# Minibinder edits against the ribosome association toxin RatA

The target was ribosome association toxin RatA from an unclassified Cycloclasticus.

Target sequence: MSLSSGFFMPNKSLLRLTYIISLMLLFHAATLYASEPPSVVVNYVDGAYTSNVSATINAKPDDIYRLLTSYDQLNAFSRLIKTSRLLPDQNLLLRLKVCFAFICFDKQQTLALTISKHSIAGHIIPEHSDFKSGWMKWQLSGNNNMSVIQFSSELTPDFWVPPIIGPLLIQYKLKREAQYSIQQLELLSTKQI

Starting binder: QKLTLEELIEIAISVVQKVINNVDDDDDDDDDDDDDDKDDIKFMNVVMKVFADAFILYQQQQQ

This is the structural model for those sequences.
């Protein structure tokens, strides 16, 4: 019986179908491996800028927590932070640098920290800051394979901002820098030995 | 129906705020490029266009 020789010569339609099915499987696998982009929502109401960030990072919560609590090295993941230092009494001193194209602004922010097992909160100390008021918090959850990060902040500047255009530029920069920082947290947490 | 200049400015602000919160869909972003100046300029051009279009609409209402 010579049936076996004819069976090993598939026609062009069968090869195309096999190829298309293989591409579809590879495409679905690629989408399953891609992490969701971070959710970043920024707003401006009555002189206050709010940011709300939610992201999933393919790293352990403890590795993310170590990065977030490396208080003298916060500029490793944030481009807004020029320098950072933990002072006595759990006060965090931040020197901020915010650039719009070729123009940069230097600002100072001092935060009274409240630190717990899986969250960090801070309130602005107005007397030592270029802000009238503000707060921030991080909260971490997840397992050995992934972290869920929740970040919220509210900031009220104690400096003049050009009306109309200034608030729009600040919101744009807050959005972009939050997206960058989440990417850096993932990159730095996966580089660990 | 005629809009005041102040009303057209508020509409333009709202349009730009929507652009800000939807900008993360940019597929052409270069991840390793420290040249954020290019993205800043691109955004500033969007802002200028939105406000320019608002002023054109205002002029058309005045005939």
């Amino acid at each position: 019986m010579s049936l076996s020789s004819g069976f090993f010569m598939p026609n062009k339609s069968l090869l195309r179908l096999t190829y298309i099915i293989s591409l579809m499987l590879l495409f679905h696998a690629a989408t399953l491996y891609a992490s969701e982009p971070p959710s970043v929502v920024v707003n401006y109401v009555d002189g206050a800028y709010t940011s709300n960030v939610s992201a999933t990072i393919n790293a352990k919560p403890d590795d993310i927590y170590r990065l977030l609590t490396s208080y003298d090295q916060l500029n490793a993941f944030s481009r807004l932070i020029k320098t950072s230092r933990l002072l006595p009494d759990q006060n965090l001193l931040l020197r901020l640098k915010v650039c719009f194209a070729f123009i940069c602004f230097d600002k100072q922010q001092t935060l009274a920290l409240t630190i717990s097992k899986h969250s960090i909160a801070g309130h602005i100390i107005p007397e030592h800051s270029d802000f009238k008021s503000g707060w921030m918090k991080w909260q971490l959850s997840g397992n050995n394979n992934m972290s869920v990060i929740q970040f919220s902040s509210e900031l009220t500047p104690d400096f003049w901002v050009p009306p109309i255009i200034g608030p729009l530029l600040i919101q744009y920069k807050l959005k972009r820098e939050a997206q960058y920082s989440i990417q850096q947290l993932e990159l730095l947490s996966t580089k660990q030995i | 129906q005629k809009l005041t200049l102040e009303e057209l400015i508020e509409i333009a602000i709202s349009v730009v705020q929507k652009v800000i919160n939807n900008v993360d869909d940019d597929d052409d972003d270069d991840d390793d490029d420290d040249d954020d100046d290019k993205d800043d300029i691109k955004f500033m051009n969007v802002v200028m266009k939105v406000f320019a279009d608002a002023f054109i609409l205002y002029q058309q209402q005045q005939q």

Every structure and every effect on binding described here was predicted computationally, not measured.

## 1. Candidate D29V, D37N

Together, D29V and D37N were predicted to strengthen binding, and this candidate became the current lead. In the binder's loop, Asp29 had made no lasting contact, whereas Val29 grazed target Gln183. In the binder's second helix, Asp37 had rested against target Ala101, and Asn37 also reached Phe102. A neutral side chain may suit this nonpolar target loop better than a carboxylate, although the two edits were not tested separately.

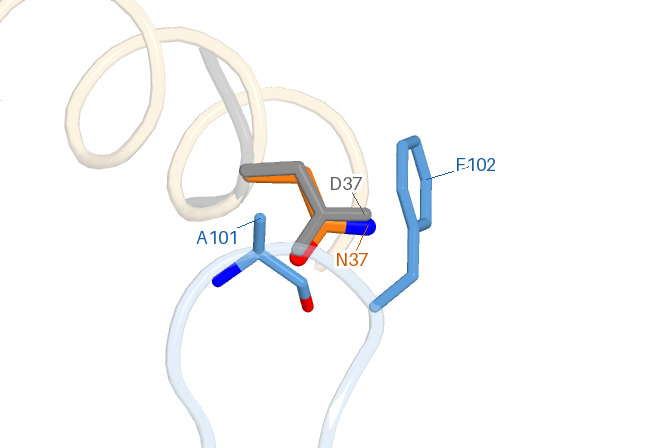
D37N beside target Ala101 and Phe102, with the old side chain in gray, the new one in orange and target residues in blue. These views use one predicted model apiece and draw its polar contacts as dashes; some don't hold up in repeat predictions, and the text doesn't count them.

## 2. Candidate I20W, D27Y, F43I

With I20W, D27Y and F43I, predicted affinity fell sharply, and no reliable complex emerged. Ile20, in the binder's first helix, had fitted against target Leu168, Gln171, Tyr172 and Lys175, while Phe43 in the second helix had covered Leu169 and Tyr172. Tryptophan may have crowded the first site, and isoleucine may have underfilled the second. Loop residue Asp27 had no regular partner to lose.

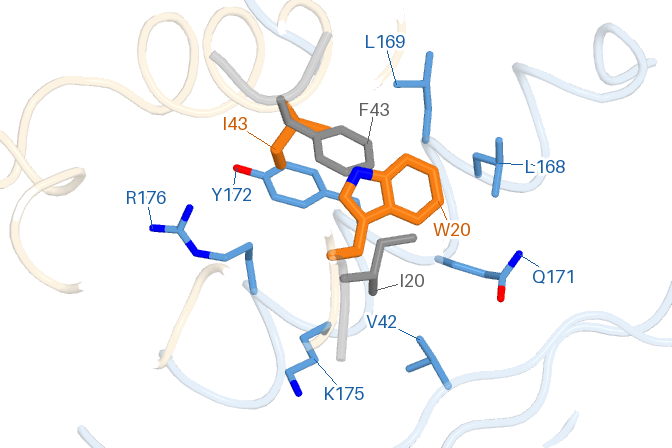
I20W and F43I, laid onto the earlier pose, near target Leu168, Leu169, Gln171, Tyr172 and Lys175.

## 3. Candidate Q17F, D36T, M44Q

Predicted binding was much weaker after Q17F, D36T and M44Q, leaving the binder's position uncertain. In the current lead, Gln17 had lightly touched target Leu168 and Gln171, Asp36 had formed a salt bridge with Arg79, and Met44 had lain against Phe100 and Leu169. A polar amide in place of methionine plausibly suited that hydrophobic patch poorly, but the other edits may have contributed.

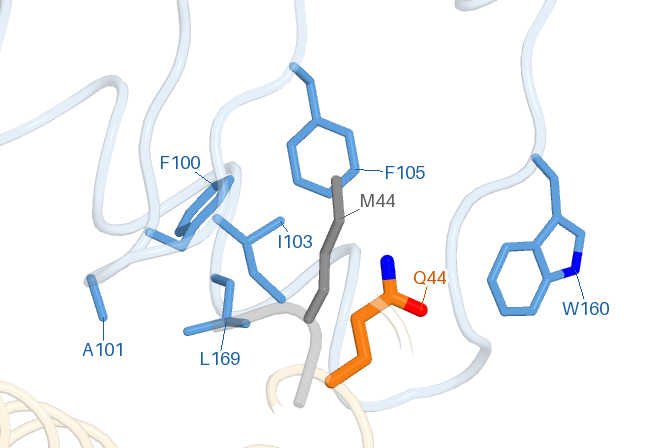
M44Q among target residues including Phe100, Trp160 and Leu169.

## 4. Candidate I13T, V23A, D24G

The combination of I13T, V23A and D24G was predicted to boost binding and became the current lead. Binder Val23 had only skimmed the target helix. Ala23 settled against Tyr172 and Lys175 and made a backbone hydrogen bond to Gln179, while Gly24, like the aspartate before it, made only light contact. Smaller side chains probably let this loop approach more closely.

In the first helix, Thr13 gave up the packing of Ile13 against target Ile164 and merely brushed Ile164 and Leu168. Elsewhere, binder Gln17 gained a hydrogen bond to Gln171, the Ile20 backbone gained one to Lys175, and Val47 met Ile165, although Asp39 stopped packing against Arg176. No single edit could be credited.

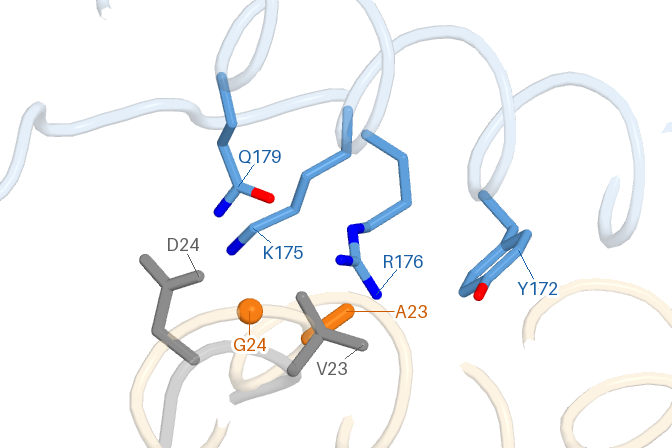
V23A and D24G beside target Tyr172, Lys175, Arg176 and Gln179.

## 5. Candidate F43L, V47I, F51L

F43L, V47I and F51L were predicted to diminish binding severely, and the binder could not be placed with confidence. All three positions lay along its second helix, where Phe43 had contacted target Leu169 and Tyr172, Val47 had contacted Ile165, and Phe51 had spanned Ile164, Ile165 and Leu168. The replacements were all hydrophobic, which suggested that shape, perhaps the broad faces of the rings, mattered as well.

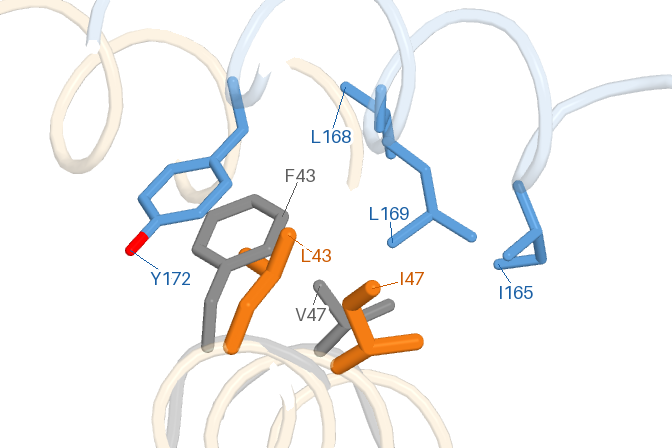
F43L and V47I, laid onto the earlier pose, beside target Ile165, Leu168, Leu169 and Tyr172.

## 6. Candidate V47I, F51E

Predicted affinity also dropped steeply with V47I and F51E, which gave no dependable complex. In the former arrangement, Glu51 would have put a charge against target Ile164, Ile165 and Leu168, with nothing to compensate for its lost hydration. However, this candidate shared V47I with the previous one, so crowding at target Ile165 remained a possible cause in both.

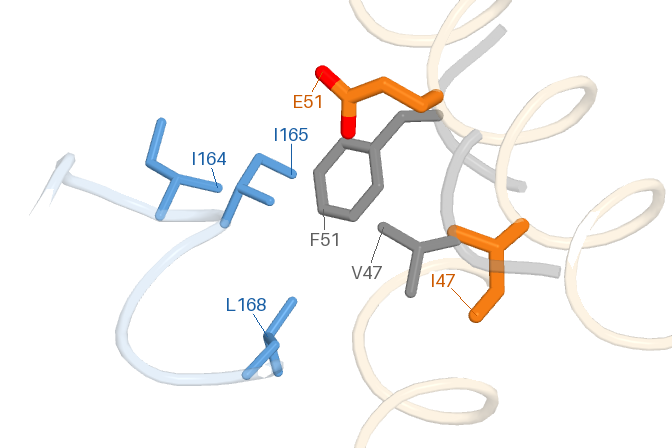
F51E and V47I, laid onto the earlier pose, near target Ile164, Ile165 and Leu168.

## 7. Candidate N37I, D39Q

N37I and D39Q left predicted binding essentially unchanged, and the current lead was kept. Binder Ile37 contacted target Ala101 and Phe102 as asparagine had. Gln39 retained the backbone hydrogen bond to Tyr172 but exchanged the salt bridge with Arg176 for packing. Binder Asp36 took up a salt bridge with that arginine, perhaps compensating, and Asp40 gained a hydrogen bond to Tyr172. Against these gains, Ala23 lost its packing with Tyr172 and Val47 with Ile165.

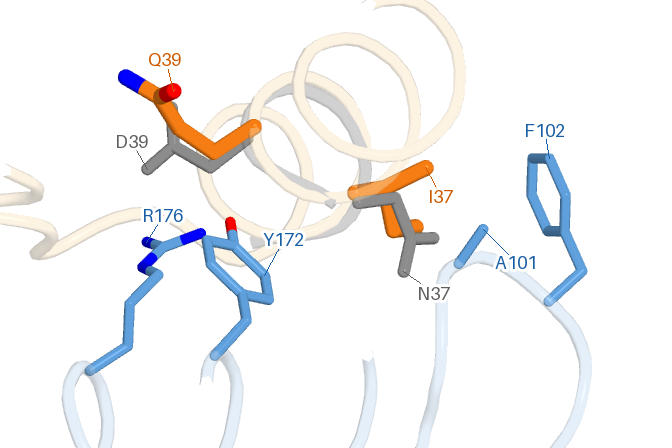
D39Q and N37I with target Ala101, Phe102, Tyr172 and Arg176.

## 8. Candidate D40V, F51L

Predicted binding was greatly reduced by D40V and F51L, and no trustworthy arrangement was found. Asp40, in the binder's second helix, had nestled against target Phe100 and Ala101, hydrogen-bonded to the Ala101 backbone and formed a salt bridge with Lys173. A valine side chain could supply neither polar interaction. Leu51 also removed the ring facing Ile164, Ile165 and Leu168, so either edit could have been responsible.

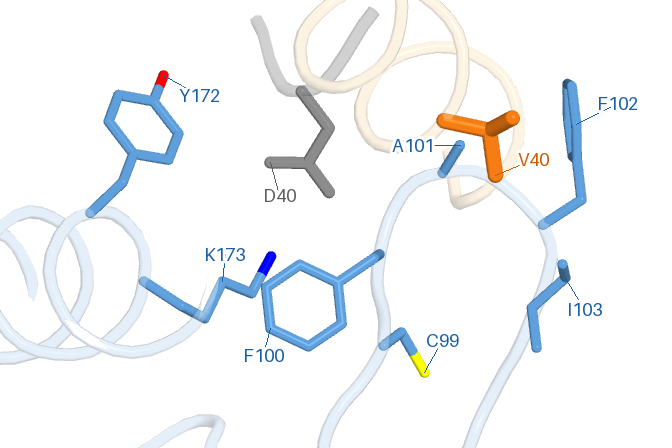
D40V, laid onto the earlier pose, near target Phe100, Ala101 and Lys173.

## 9. Candidate D28W, D31Q, D40Y

The edits D28W, D31Q and D40Y were predicted to weaken binding greatly, with the binding geometry left unresolved. In the binder's loop, Asp28 had paired with target Arg176, while Asp31 had only grazed Arg176 and Gln183. Tyr40 put a large, uncharged ring where aspartate had linked target Ala101 and Lys173. Lost charge pairing and added bulk were both plausible causes.

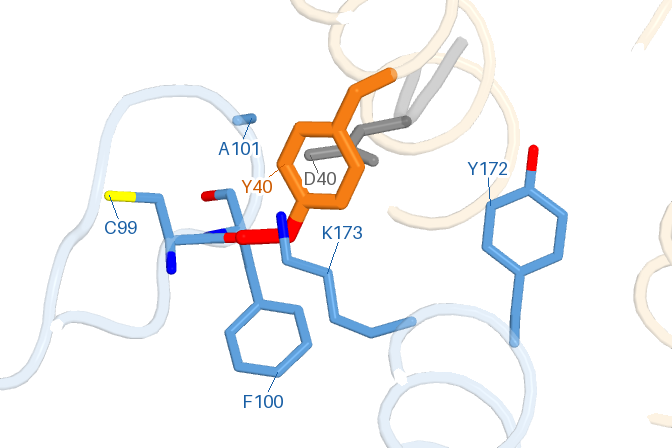
D40Y near target Phe100, Ala101, Tyr172 and Lys173.

## 10. Candidate D28S, D40W

For D28S with D40W, predicted binding was again far weaker, and the modelled complex was unreliable. Ser28 could not keep the salt bridge to target Arg176, nor Trp40 the one to Lys173. Valine, tyrosine and tryptophan at binder position 40 had now all accompanied large predicted losses. This pointed to a need for a compact acidic side chain, though none of them was tested alone.

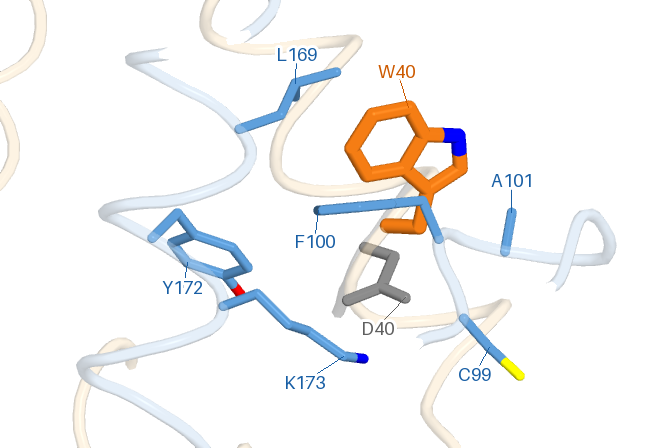
D40W, laid onto the earlier pose, among target Phe100, Ala101, Leu169 and Lys173.

## 11. Candidate I9F, Q17S

Predicted affinity fell with I9F and Q17S, both in the binder's first helix. Ile9 had rested on target Ile164, whereas Phe9 found no consistent partner. Ser17, probably too short, lost the hydrogen bond from Gln17 to target Gln171 and only brushed that residue and Leu168. Binder Ala23 also lost its hold on Tyr172 and Gln179, and Val47 on Ile165. New contacts from Ile20 to target Lys175, and from Asn21 to Val41 and the Val42 backbone, apparently did not compensate.

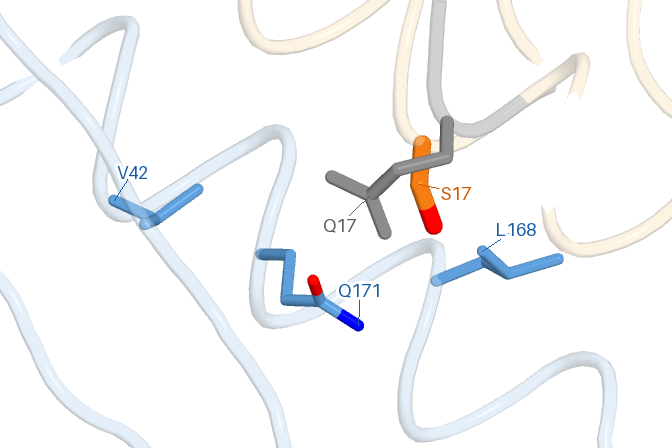
Q17S near target Val42, Leu168 and Gln171.

## 12. Candidate I20V, D27W, N37L

I20V, D27W and N37L made no appreciable difference to predicted binding, so the current lead stood. Binder Val20 still met target Gln171 and Tyr172 but lost the Leu168 contact and the backbone hydrogen bond to Lys175. Trp27 reached target Pro37, Pro38 and Gln183 from a previously unengaged position, possibly offsetting those losses. Leu37 kept the contacts with Ala101 and Phe102, while binder Asp40 lost its packing against Phe100.

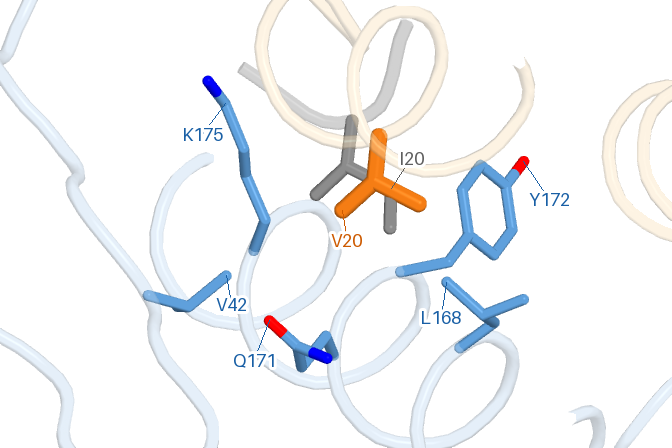
I20V near target Leu168, Gln171, Tyr172 and Lys175.

## 13. Candidate N22H, D30S, D36S

Predicted binding was improved by N22H, D30S and D36S, and this candidate became the current lead. Binder Asp36 had formed a salt bridge with target Arg79 but had also sat near the like-charged Glu177. Ser36 touched both only lightly, presumably relieving the repulsion. Ser30 made a backbone hydrogen bond to Arg79 where Asp30 had had no stable partner, and His22 grazed Lys175 much as asparagine had.

Binder Asp27 also gained a salt bridge with target Arg176, and Phe43 reached Phe100. Trimming charge from the acidic stretch may have let it settle more favorably, though the individual contributions remained unknown.

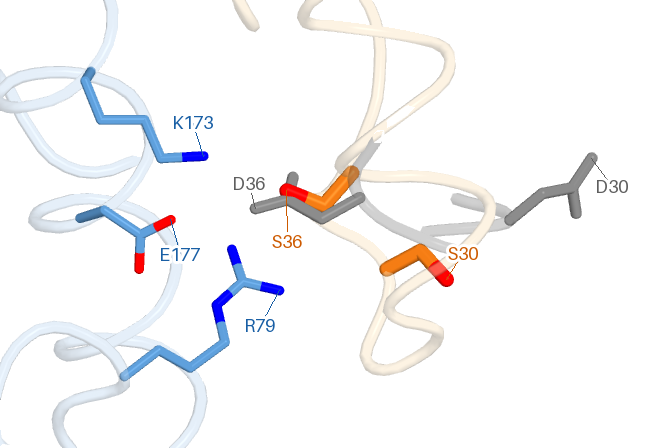
D36S and D30S near target Arg79, Lys173 and Glu177.

## 14. Candidate K18V, N21A, D31G

K18V, N21A and D31G produced a large fall in predicted affinity and no credible placement of the binder. Its Lys18 had made no sustained contact, Asn21 had made a backbone hydrogen bond to target Lys175, and Asp31 had only skimmed Arg79, Tyr180 and Gln184. These modest contacts did not explain so large an effect.

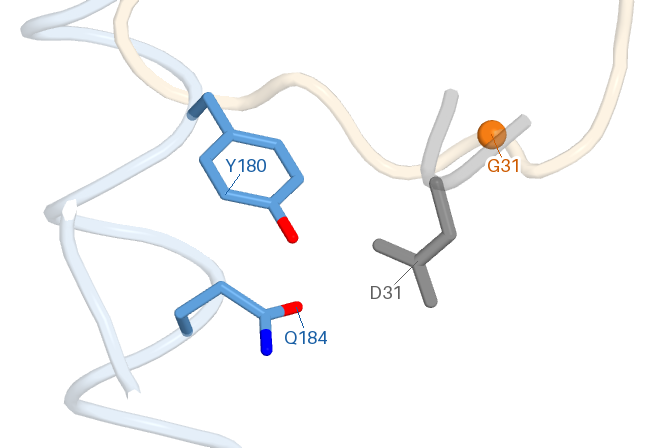
D31G, laid onto the earlier pose, near target Tyr180 and Gln184.

## 15. Candidate A23E, G24H

With A23E and G24H, predicted binding was weaker, and the binder shifted on the target. Ala23 had sat against target Tyr172 and Lys175, with a backbone hydrogen bond to Gln179, whereas Glu23 only grazed Lys175. His24 lightly touched Gln179 but no longer Arg176. The binder also lost the pairing of Asp27 with Arg176 and the packing of Ile41 with Phe102 and Phe43 with Phe100. Ile20 gained packing against target Lys175, and Asn21 reached Val41 and Val42. The larger side chains probably held the loop away from the target helix, consistent with candidate 4.

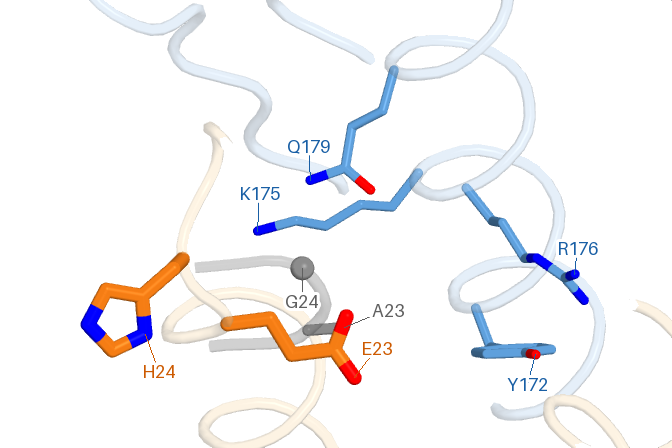
A23E and G24H beside target Tyr172, Lys175, Arg176 and Gln179.

## The final design and what RatA favors

Candidate 13 was the best overall, with predicted binding far stronger than that of the starting binder and a confidently modelled interface. It carried I13T, N22H, V23A, D24G, D29V, D30S, D36S and D37N.

Final binder: QKLTLEELIEIATSVVQKVINHAGDDDDVSDDDDDSNKDDIKFMNVVMKVFADAFILYQQQQQ

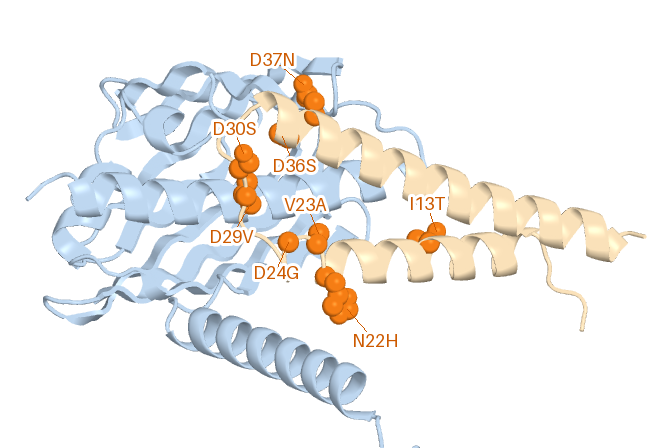
The final complex, with the target in pale blue, the binder in pale orange and side chains that differ from the start as orange spheres.

The predictions favored a hydrophobic face against target Phe100, Ile164, Ile165, Leu168, Leu169 and Tyr172. Binder Phe43, Met44, Val47 and Phe51 supplied it from the second helix, with Ile9, Thr13, Val16 and Ile20 from the first. Every candidate that altered position 43, 44, 47 or 51 had far weaker predicted binding, even with conservative replacements, although each carried more than one edit.

Around that face, the predictions favored aspartate at binder position 40, linking target Ala101 and Lys173, and glutamine at 17, reaching Gln171. Small residues at 23 and 24 appeared to suit the approach to Tyr172, Lys175 and Gln179. Position 37 accepted asparagine, isoleucine or leucine beside Ala101 and Phe102. Acidic residues at 27 and 39 paired with Arg176, though both were replaced in candidates with unchanged predicted binding.

The predictions argued against losing the aromatic rings at binder positions 43 and 51, introducing polar side chains at 44 or 51, placing nonpolar or bulky residues at 40, and enlarging 23 and 24. They also suggested avoiding surplus negative charge, particularly near target Glu177.